# Side-chain chemistry at a minibinder interface with a helix-turn-helix protein

A surface rich in arginine and lysine poses a mixed chemical problem: these side chains end in positive charges, yet their long stems also offer nonpolar surface. The site considered here, on a helix-turn-helix type 11 domain-containing protein from unclassified Bacteroidota, combines such residues with a helical face, short strands and a loop bearing an aspartate. A 92-residue minibinder meets it mainly with its first two helices.

Target sequence: MLIPNWYNTKTTVKTKVKSSQKSSQKSSQKIIDLIKNDKFVTTEDMANSISISRRAIAKQIAKLKKEGIIERIGPDKGGYWKLLK

Starting binder sequence: SLRMLARLLERKALNLMNVDPDAGYFIFMLAMDIMDIANNIKDGKPFEEFALEVIGKLEAAMKRVDPNSELYKTLRDARERVEEIVRAARNQ

This is the structural model for those sequences.
Amino acid sequence: MLIPNWYNTKTTVKTKVKSSQKSSQKSSQKIIDLIKNDKFVTTEDMANSISISRRAIAKQIAKLKKEGIIERIGPDKGGYWKLLK
Amino acid sequence: SLRMLARLLERKALNLMNVDPDAGYFIFMLAMDIMDIANNIKDGKPFEEFALEVIGKLEAAMKRVDPNSELYKTLRDARERVEEIVRAARNQ
């Protein structure tokens, strides 16, 4: 017997939002790991390393900043990431 | 150039996210939209309708930003450049 949940999810017209959130959790942790390795990492480097778009990186950065996990330090050109936790 | 203005907006957006993550995200997306215009022009792809949409977003952002700030000036310069590009396309 296979998982009963398979029947419950088969018909669903919704709800791609939930899988998007799970993907964003993994991306958020990968961004944190990249910053731990190199505080000067750029959004372009993040996108390339994680294989997601720069737009997706920006969404995760905004989320991490809302959560008080990271901060951008320094002038517009130049600067680095600081882990707050 | 248009790409240079987009990169400057991106950098300003990252710092803006420190104090207002949603505003900073919006400005970052706007920088990416501007880069997309530049890429479409380079690739010979249609850009005018999207560029008009981006002008609207730039104007909306300018209404919410201090007119004396460097961010406002960068947004204004970007809007002017995209407007020039649209005008040049229409004169063809």

All structures and binding effects described here are computed predictions, with no experimental measurement behind them. Each variant is made from, and compared with, the best design so far, called the template. Edited positions always belong to the binder.

## Helix 2 at the target's Arg55

The edit Met29 to Asn is predicted to be beneficial. Methionine only rests against target Arg55, whereas asparagine hydrogen-bonds to it, with one bond involving backbone, and binder Phe28 gains contact with target Arg54. A small polar group probably suits this spot better than a nonpolar chain. Asn29 enters the template.

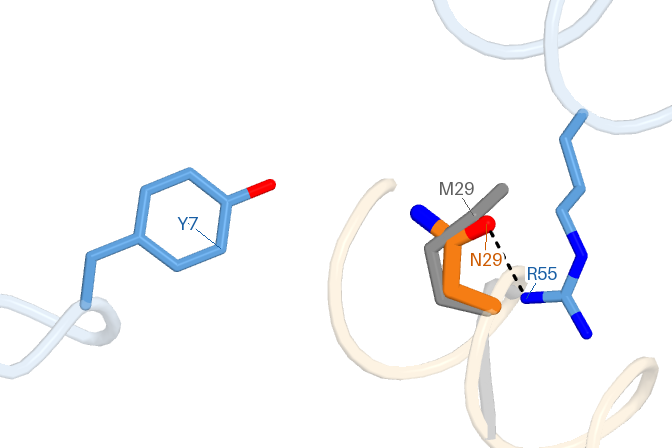
Met29 to Asn near target Tyr7 and Arg55, with the old side chain gray, the new one orange and target residues blue. Dashes in these pictures mark polar contacts in a single prediction; the description keeps to bonds found in a majority of the models.

## Helix 1 at the target's strands and loop

Changing Leu14 to Met is predicted to be deleterious. Leucine lies against target Thr43, Arg72 and Trp81. Methionine trades Arg72 for target Ile61, and binder Phe28 loses target Thr43. The branched leucine appears to fit this surface better, and it stays.

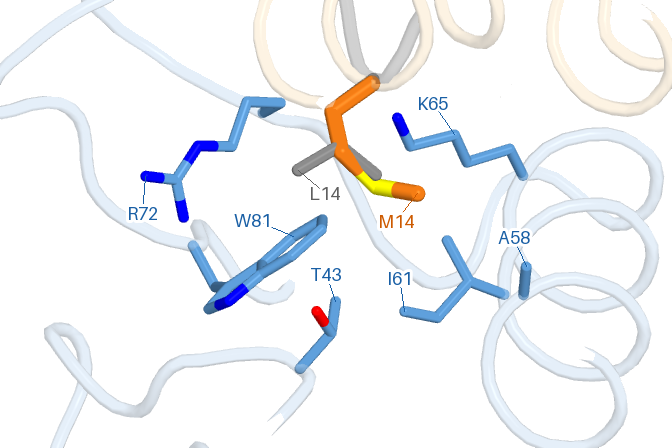
Leu14 to Met among target Thr43, Ala58, Ile61, Lys65, Arg72 and Trp81.

A variant combining Asn15 to Arg with Val65 to Glu is predicted to be beneficial. Asparagine offers a hydrogen bond to target Asp76. The longer, positive arginine lies along Asp76, forms a salt bridge with it and hydrogen-bonds to the backbone of target Gly74. Binder position 65, in a loop, has no persistent target contact before or after. Arginine is the more visible explanation, but the edits are not tested separately, and both are carried forward.

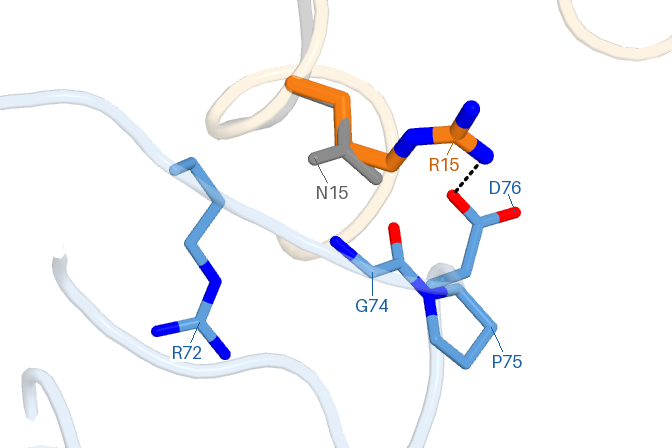
Asn15 to Arg beside target Arg72, Gly74, Pro75 and Asp76.

## Helix 2 along the target's helical face

For Met32 to Phe, the prediction is strongly deleterious. Both side chains touch target Arg54 and Arg55, and the variant even adds a backbone hydrogen bond to Arg55. Elsewhere, contact with target Ala62 passes from binder Pro21 to Tyr25. These contacts do not explain so large a penalty, although a rigid ring may adapt less well to the arginine stems. Met32 is retained.

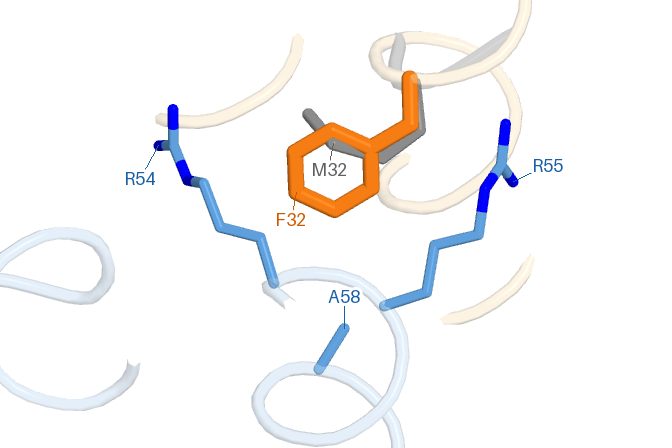
Met32 to Phe with target Arg54, Arg55 and Ala58.

Together, Asp33 to Gln and Asp36 to Tyr are predicted to be strongly deleterious. Each aspartate forms a salt bridge with target Arg55, and the variant yields no reliable bound arrangement. Losing both negative charges is a plausible cause, though the share of each edit is unknown. The template keeps the pair.

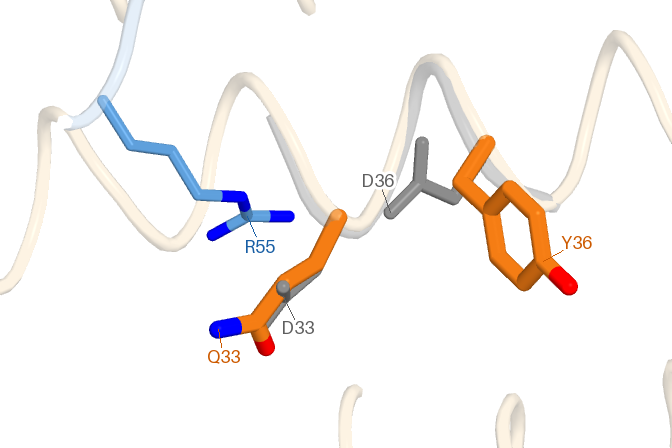
Asp33 to Gln and Asp36 to Tyr near target Arg55, with the variant laid onto the earlier design's pose.

Enlarging Phe28 to Trp is also predicted to be highly deleterious. Phenylalanine contacts target Thr43, Arg54 and Ala58, and tryptophan exchanges Arg54 for Ile61. Binder Leu14 and Pro21 lose target Thr43 and Ala62, respectively, while binder Tyr25 gains Ala62. The larger ring seems to disturb the packing around it, and Phe28 remains.

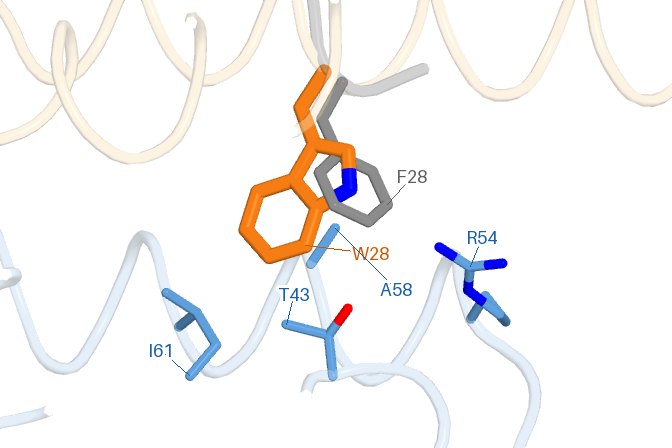
Phe28 to Trp among target Thr43, Arg54, Ala58 and Ile61.

## The Asp76 loop and the helical face

Arg11 to Lys is predicted to be neutral. Arginine touches target Asp76 and Lys77, while lysine touches only Asp76, and binder Arg15 no longer packs against that aspartate. These contacts appear dispensable here, with the positive charge preserved. The template is unchanged.

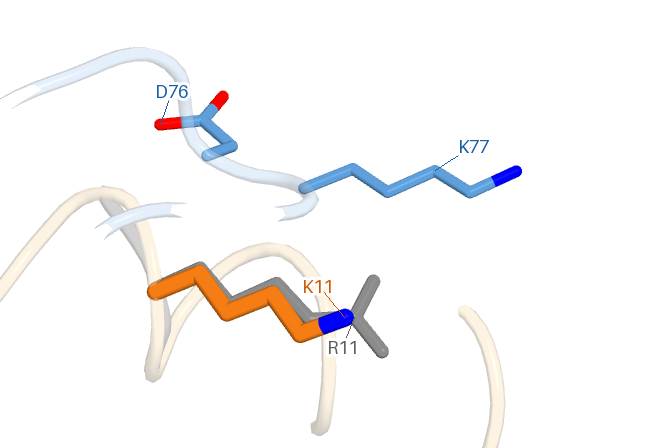
Arg11 to Lys beside target Asp76 and Lys77.

The pairing of Arg11 to Ile with Tyr25 to Phe is predicted to be deleterious. Isoleucine shows the same contact losses as lysine, and phenylalanine keeps tyrosine's contacts with target Ala58 and Lys59. The cost could come from removing a positive charge near target Asp76, from removing the tyrosine hydroxyl, or from both. Neither edit is kept.

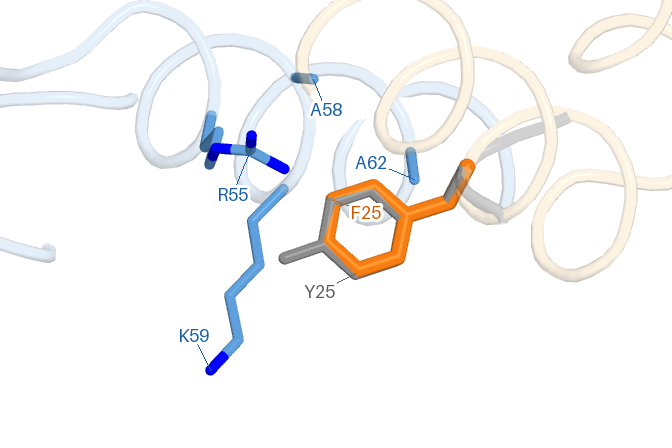
Tyr25 to Phe with target Arg55, Ala58, Lys59 and Ala62.

A strongly deleterious effect is predicted for Met32 to Asp. Methionine packs against target Arg54 and Arg55, but with aspartate the complex cannot be modelled with confidence. Although an acid might seem a natural partner for two arginines, this position probably needs a flexible nonpolar chain along their stems, which neither aspartate nor phenylalanine supplies. Methionine stays.

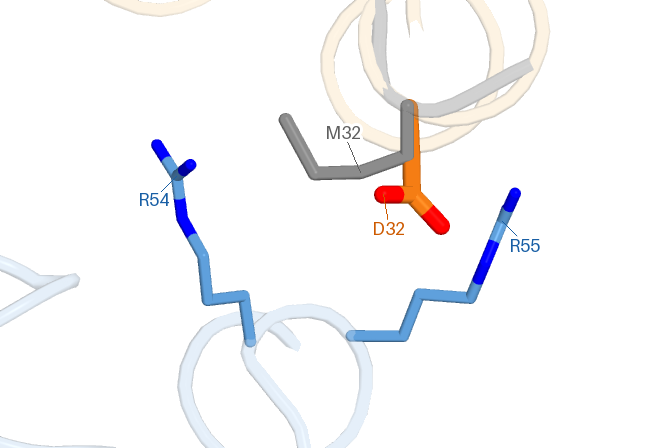
Met32 to Asp near target Arg54 and Arg55, with the variant laid onto the earlier design's pose.

Replacing Pro21 with Phe is predicted to be deleterious. Either residue touches target Ala62 and Lys66, but the contacts of helix 1 change. Binder Arg7 gains a salt bridge with target Glu44, and binder Leu8 and Glu10 gain packing, while Arg11, Leu14 and Arg15 each lose some. The bulky ring may alter how the helices sit on the target. Pro21 is retained.

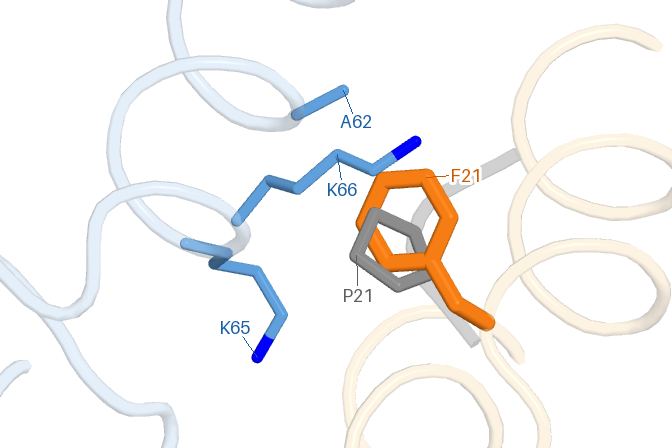
Pro21 to Phe against target Ala62, Lys65 and Lys66.

## Helix 1 from Trp81 to Asp76 of the target

Shortening Leu14 to Ala is predicted to be strongly deleterious. Alanine keeps the backbone hydrogen bond to target Lys65 and the contact with Arg72, but no longer reaches Thr43 or Trp81. Of the three residues tried here, only leucine spans both Arg72 and Trp81, which may be why it is favored. It remains in the template.

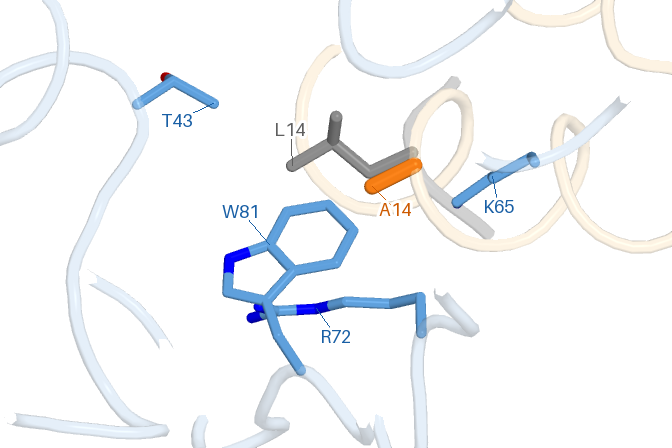
Leu14 to Ala with target Thr43, Lys65, Arg72 and Trp81.

The conservative edit Lys12 to Arg is predicted to be deleterious. Arginine preserves the salt bridge to target Asp76 and adds packing there, while binder Arg11 loses target Lys77. That loss also accompanies the neutral Arg11 to Lys edit, so the contacts leave the penalty unexplained. Lys12 stays.

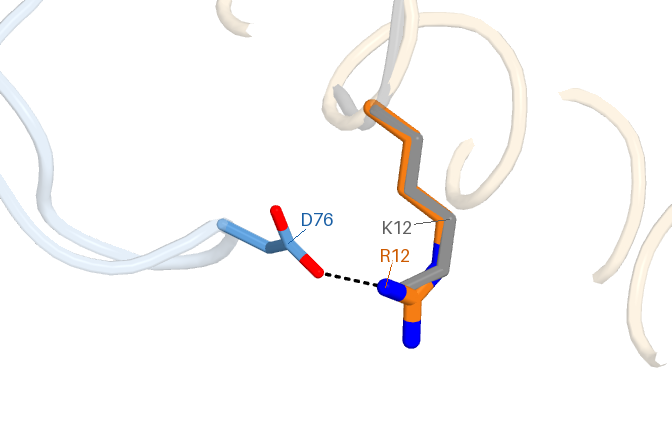
Lys12 to Arg beside target Asp76.

With Arg15 to Phe, the predicted effect is neutral. The salt bridge to target Asp76 and the hydrogen bond to Gly74 disappear, and binder Arg11 loses target Lys77, but the ring lies along the target from Arg72 through Asp76. Broad packing apparently compensates for the polar bonds. The template keeps arginine.

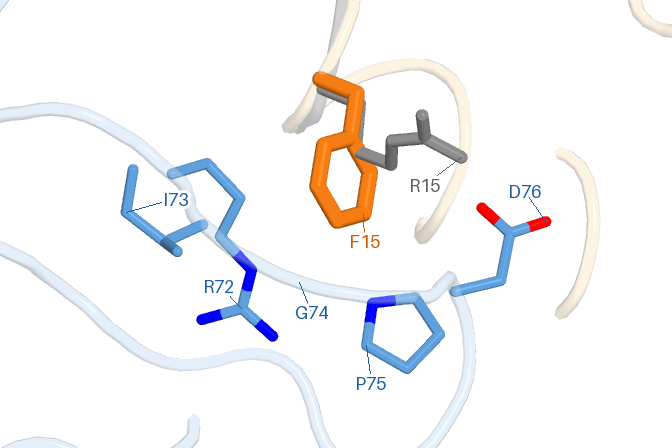
Arg15 to Phe along target Arg72, Ile73, Gly74, Pro75 and Asp76.

Reversing the charge, Arg15 to Glu, is predicted to be strongly deleterious. Glutamate loses arginine's polar bonds and only grazes target Gly74 and Pro75. Binder Leu14 and Phe28 also lose contacts, although binder Phe26 and Arg64 gain some at the target's Trp6 and Tyr7. Glutamate is probably repelled by target Asp76 and lacks the compensating surface of phenylalanine. Arg15 is retained.

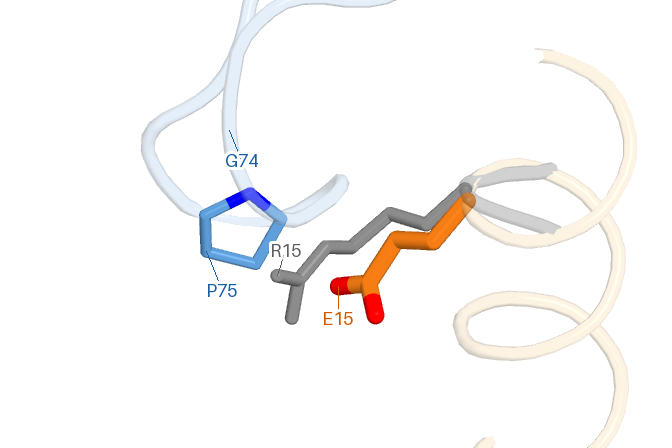
Arg15 to Glu near target Gly74 and Pro75.

## Both binder helices at the target's helical face

Met17 to Phe is predicted to be beneficial. Methionine touches target Ala62 and Lys65, whereas the ring settles on Ala58, Ile61 and Ala62, a nonpolar patch that plausibly suits a flat hydrophobic group. Binder Asn18 and Pro21 now pack against target Lys65, and binder Ala23 against target Tyr7. The gain comes despite the loss of hydrogen bonds from binder Leu14 and Asn18 to Lys65, and of Leu14's contact with target Thr43. Phe17 joins the template.

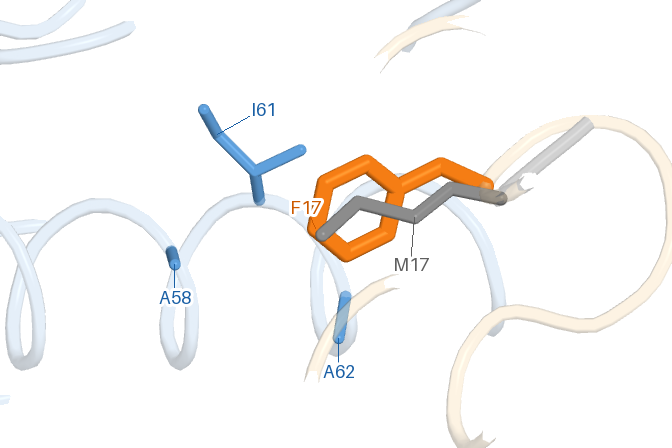
Met17 to Phe on target Ala58, Ile61 and Ala62.

The edit Phe17 to Trp is predicted to be strongly deleterious. Tryptophan keeps target Ala58 and Ile61 but exchanges Ala62 for Lys65. Binder Asn18 regains its hydrogen bond to Lys65, while binder Pro21, Ala23 and Phe26 lose target Lys66, Tyr7 and Trp6, respectively. The patch seems to accommodate a single ring better than a fused pair, and Phe17 stays.

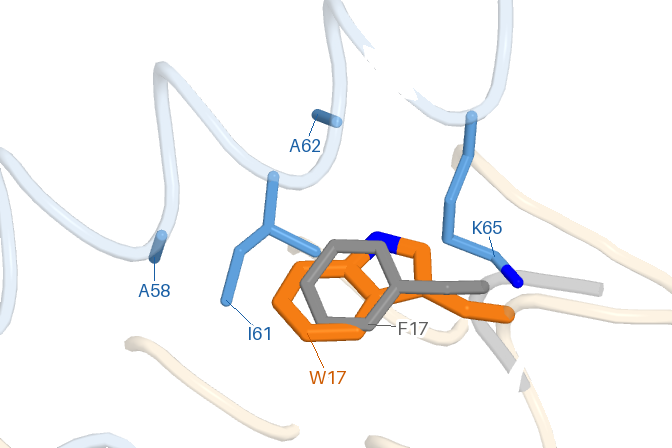
Phe17 to Trp with target Ala58, Ile61, Ala62 and Lys65.

For Arg11 to Glu combined with Met32 to Tyr, the prediction is strongly deleterious. Glutamate removes a positive charge from beside target Lys77 and forms a salt bridge with target Arg72, but tyrosine holds only Arg54 of methionine's two target arginines. The binder shifts, its Glu10 loses a salt bridge with Arg54, and its Asn18 and Pro21 lose their packing on target Lys65. The result echoes that of phenylalanine at position 32, but cannot be assigned to either edit. Neither is kept.

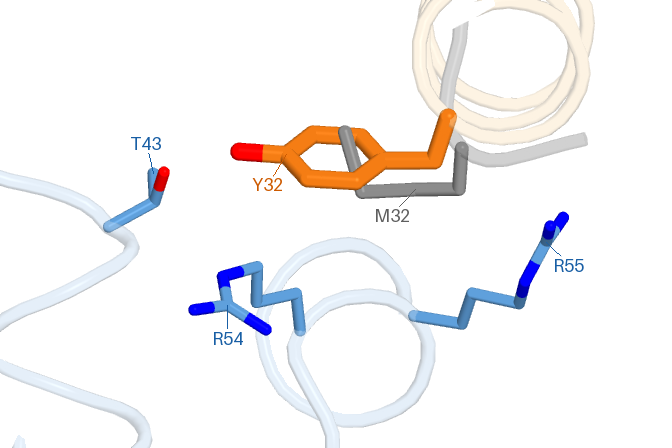
Met32 to Tyr with target Thr43, Arg54 and Arg55.

## The whole interface

The best design carries Asn15 to Arg, Met17 to Phe, Met29 to Asn and Val65 to Glu. It is predicted to be much better than the starting binder, and its interface is modelled with confidence. In this model, binder Glu65 hydrogen-bonds to target Tyr7.

Final binder sequence: SLRMLARLLERKALRLFNVDPDAGYFIFNLAMDIMDIANNIKDGKPFEEFALEVIGKLEAAMKREDPNSELYKTLRDARERVEEIVRAARNQ

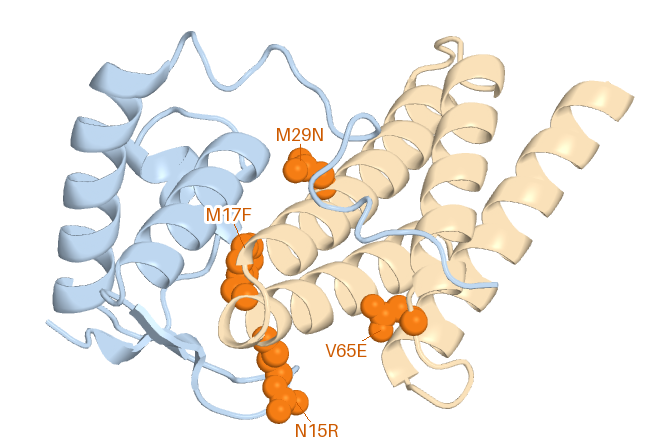
The final complex, with the target pale blue, the binder pale orange and side chains that differ from the start shown as orange spheres.

The predictions favor a closely fitted nonpolar center on the binder: Leu14 against target Arg72 and Trp81, Phe17 on the patch around Ile61, Phe28 at Thr43, Arg54 and Ala58, and a compact Pro21 at Ala62. Around target Arg55, they favor a flexible nonpolar Met32, a hydrogen-bonding Asn29 and the acidic pair Asp33 and Asp36, tested only together. At the target's Asp76 loop, they favor lysine at binder position 12, and accept arginine or lysine at 11 and arginine or phenylalanine at 15.

They argue against tryptophan at binder positions 17 and 28, phenylalanine at 21 and 32, methionine or alanine at 14, and an acid at 15 or 32. On this basic surface, the modelled value of a negative charge depends on where it sits, and a larger side chain appears to help only where the target has room for it.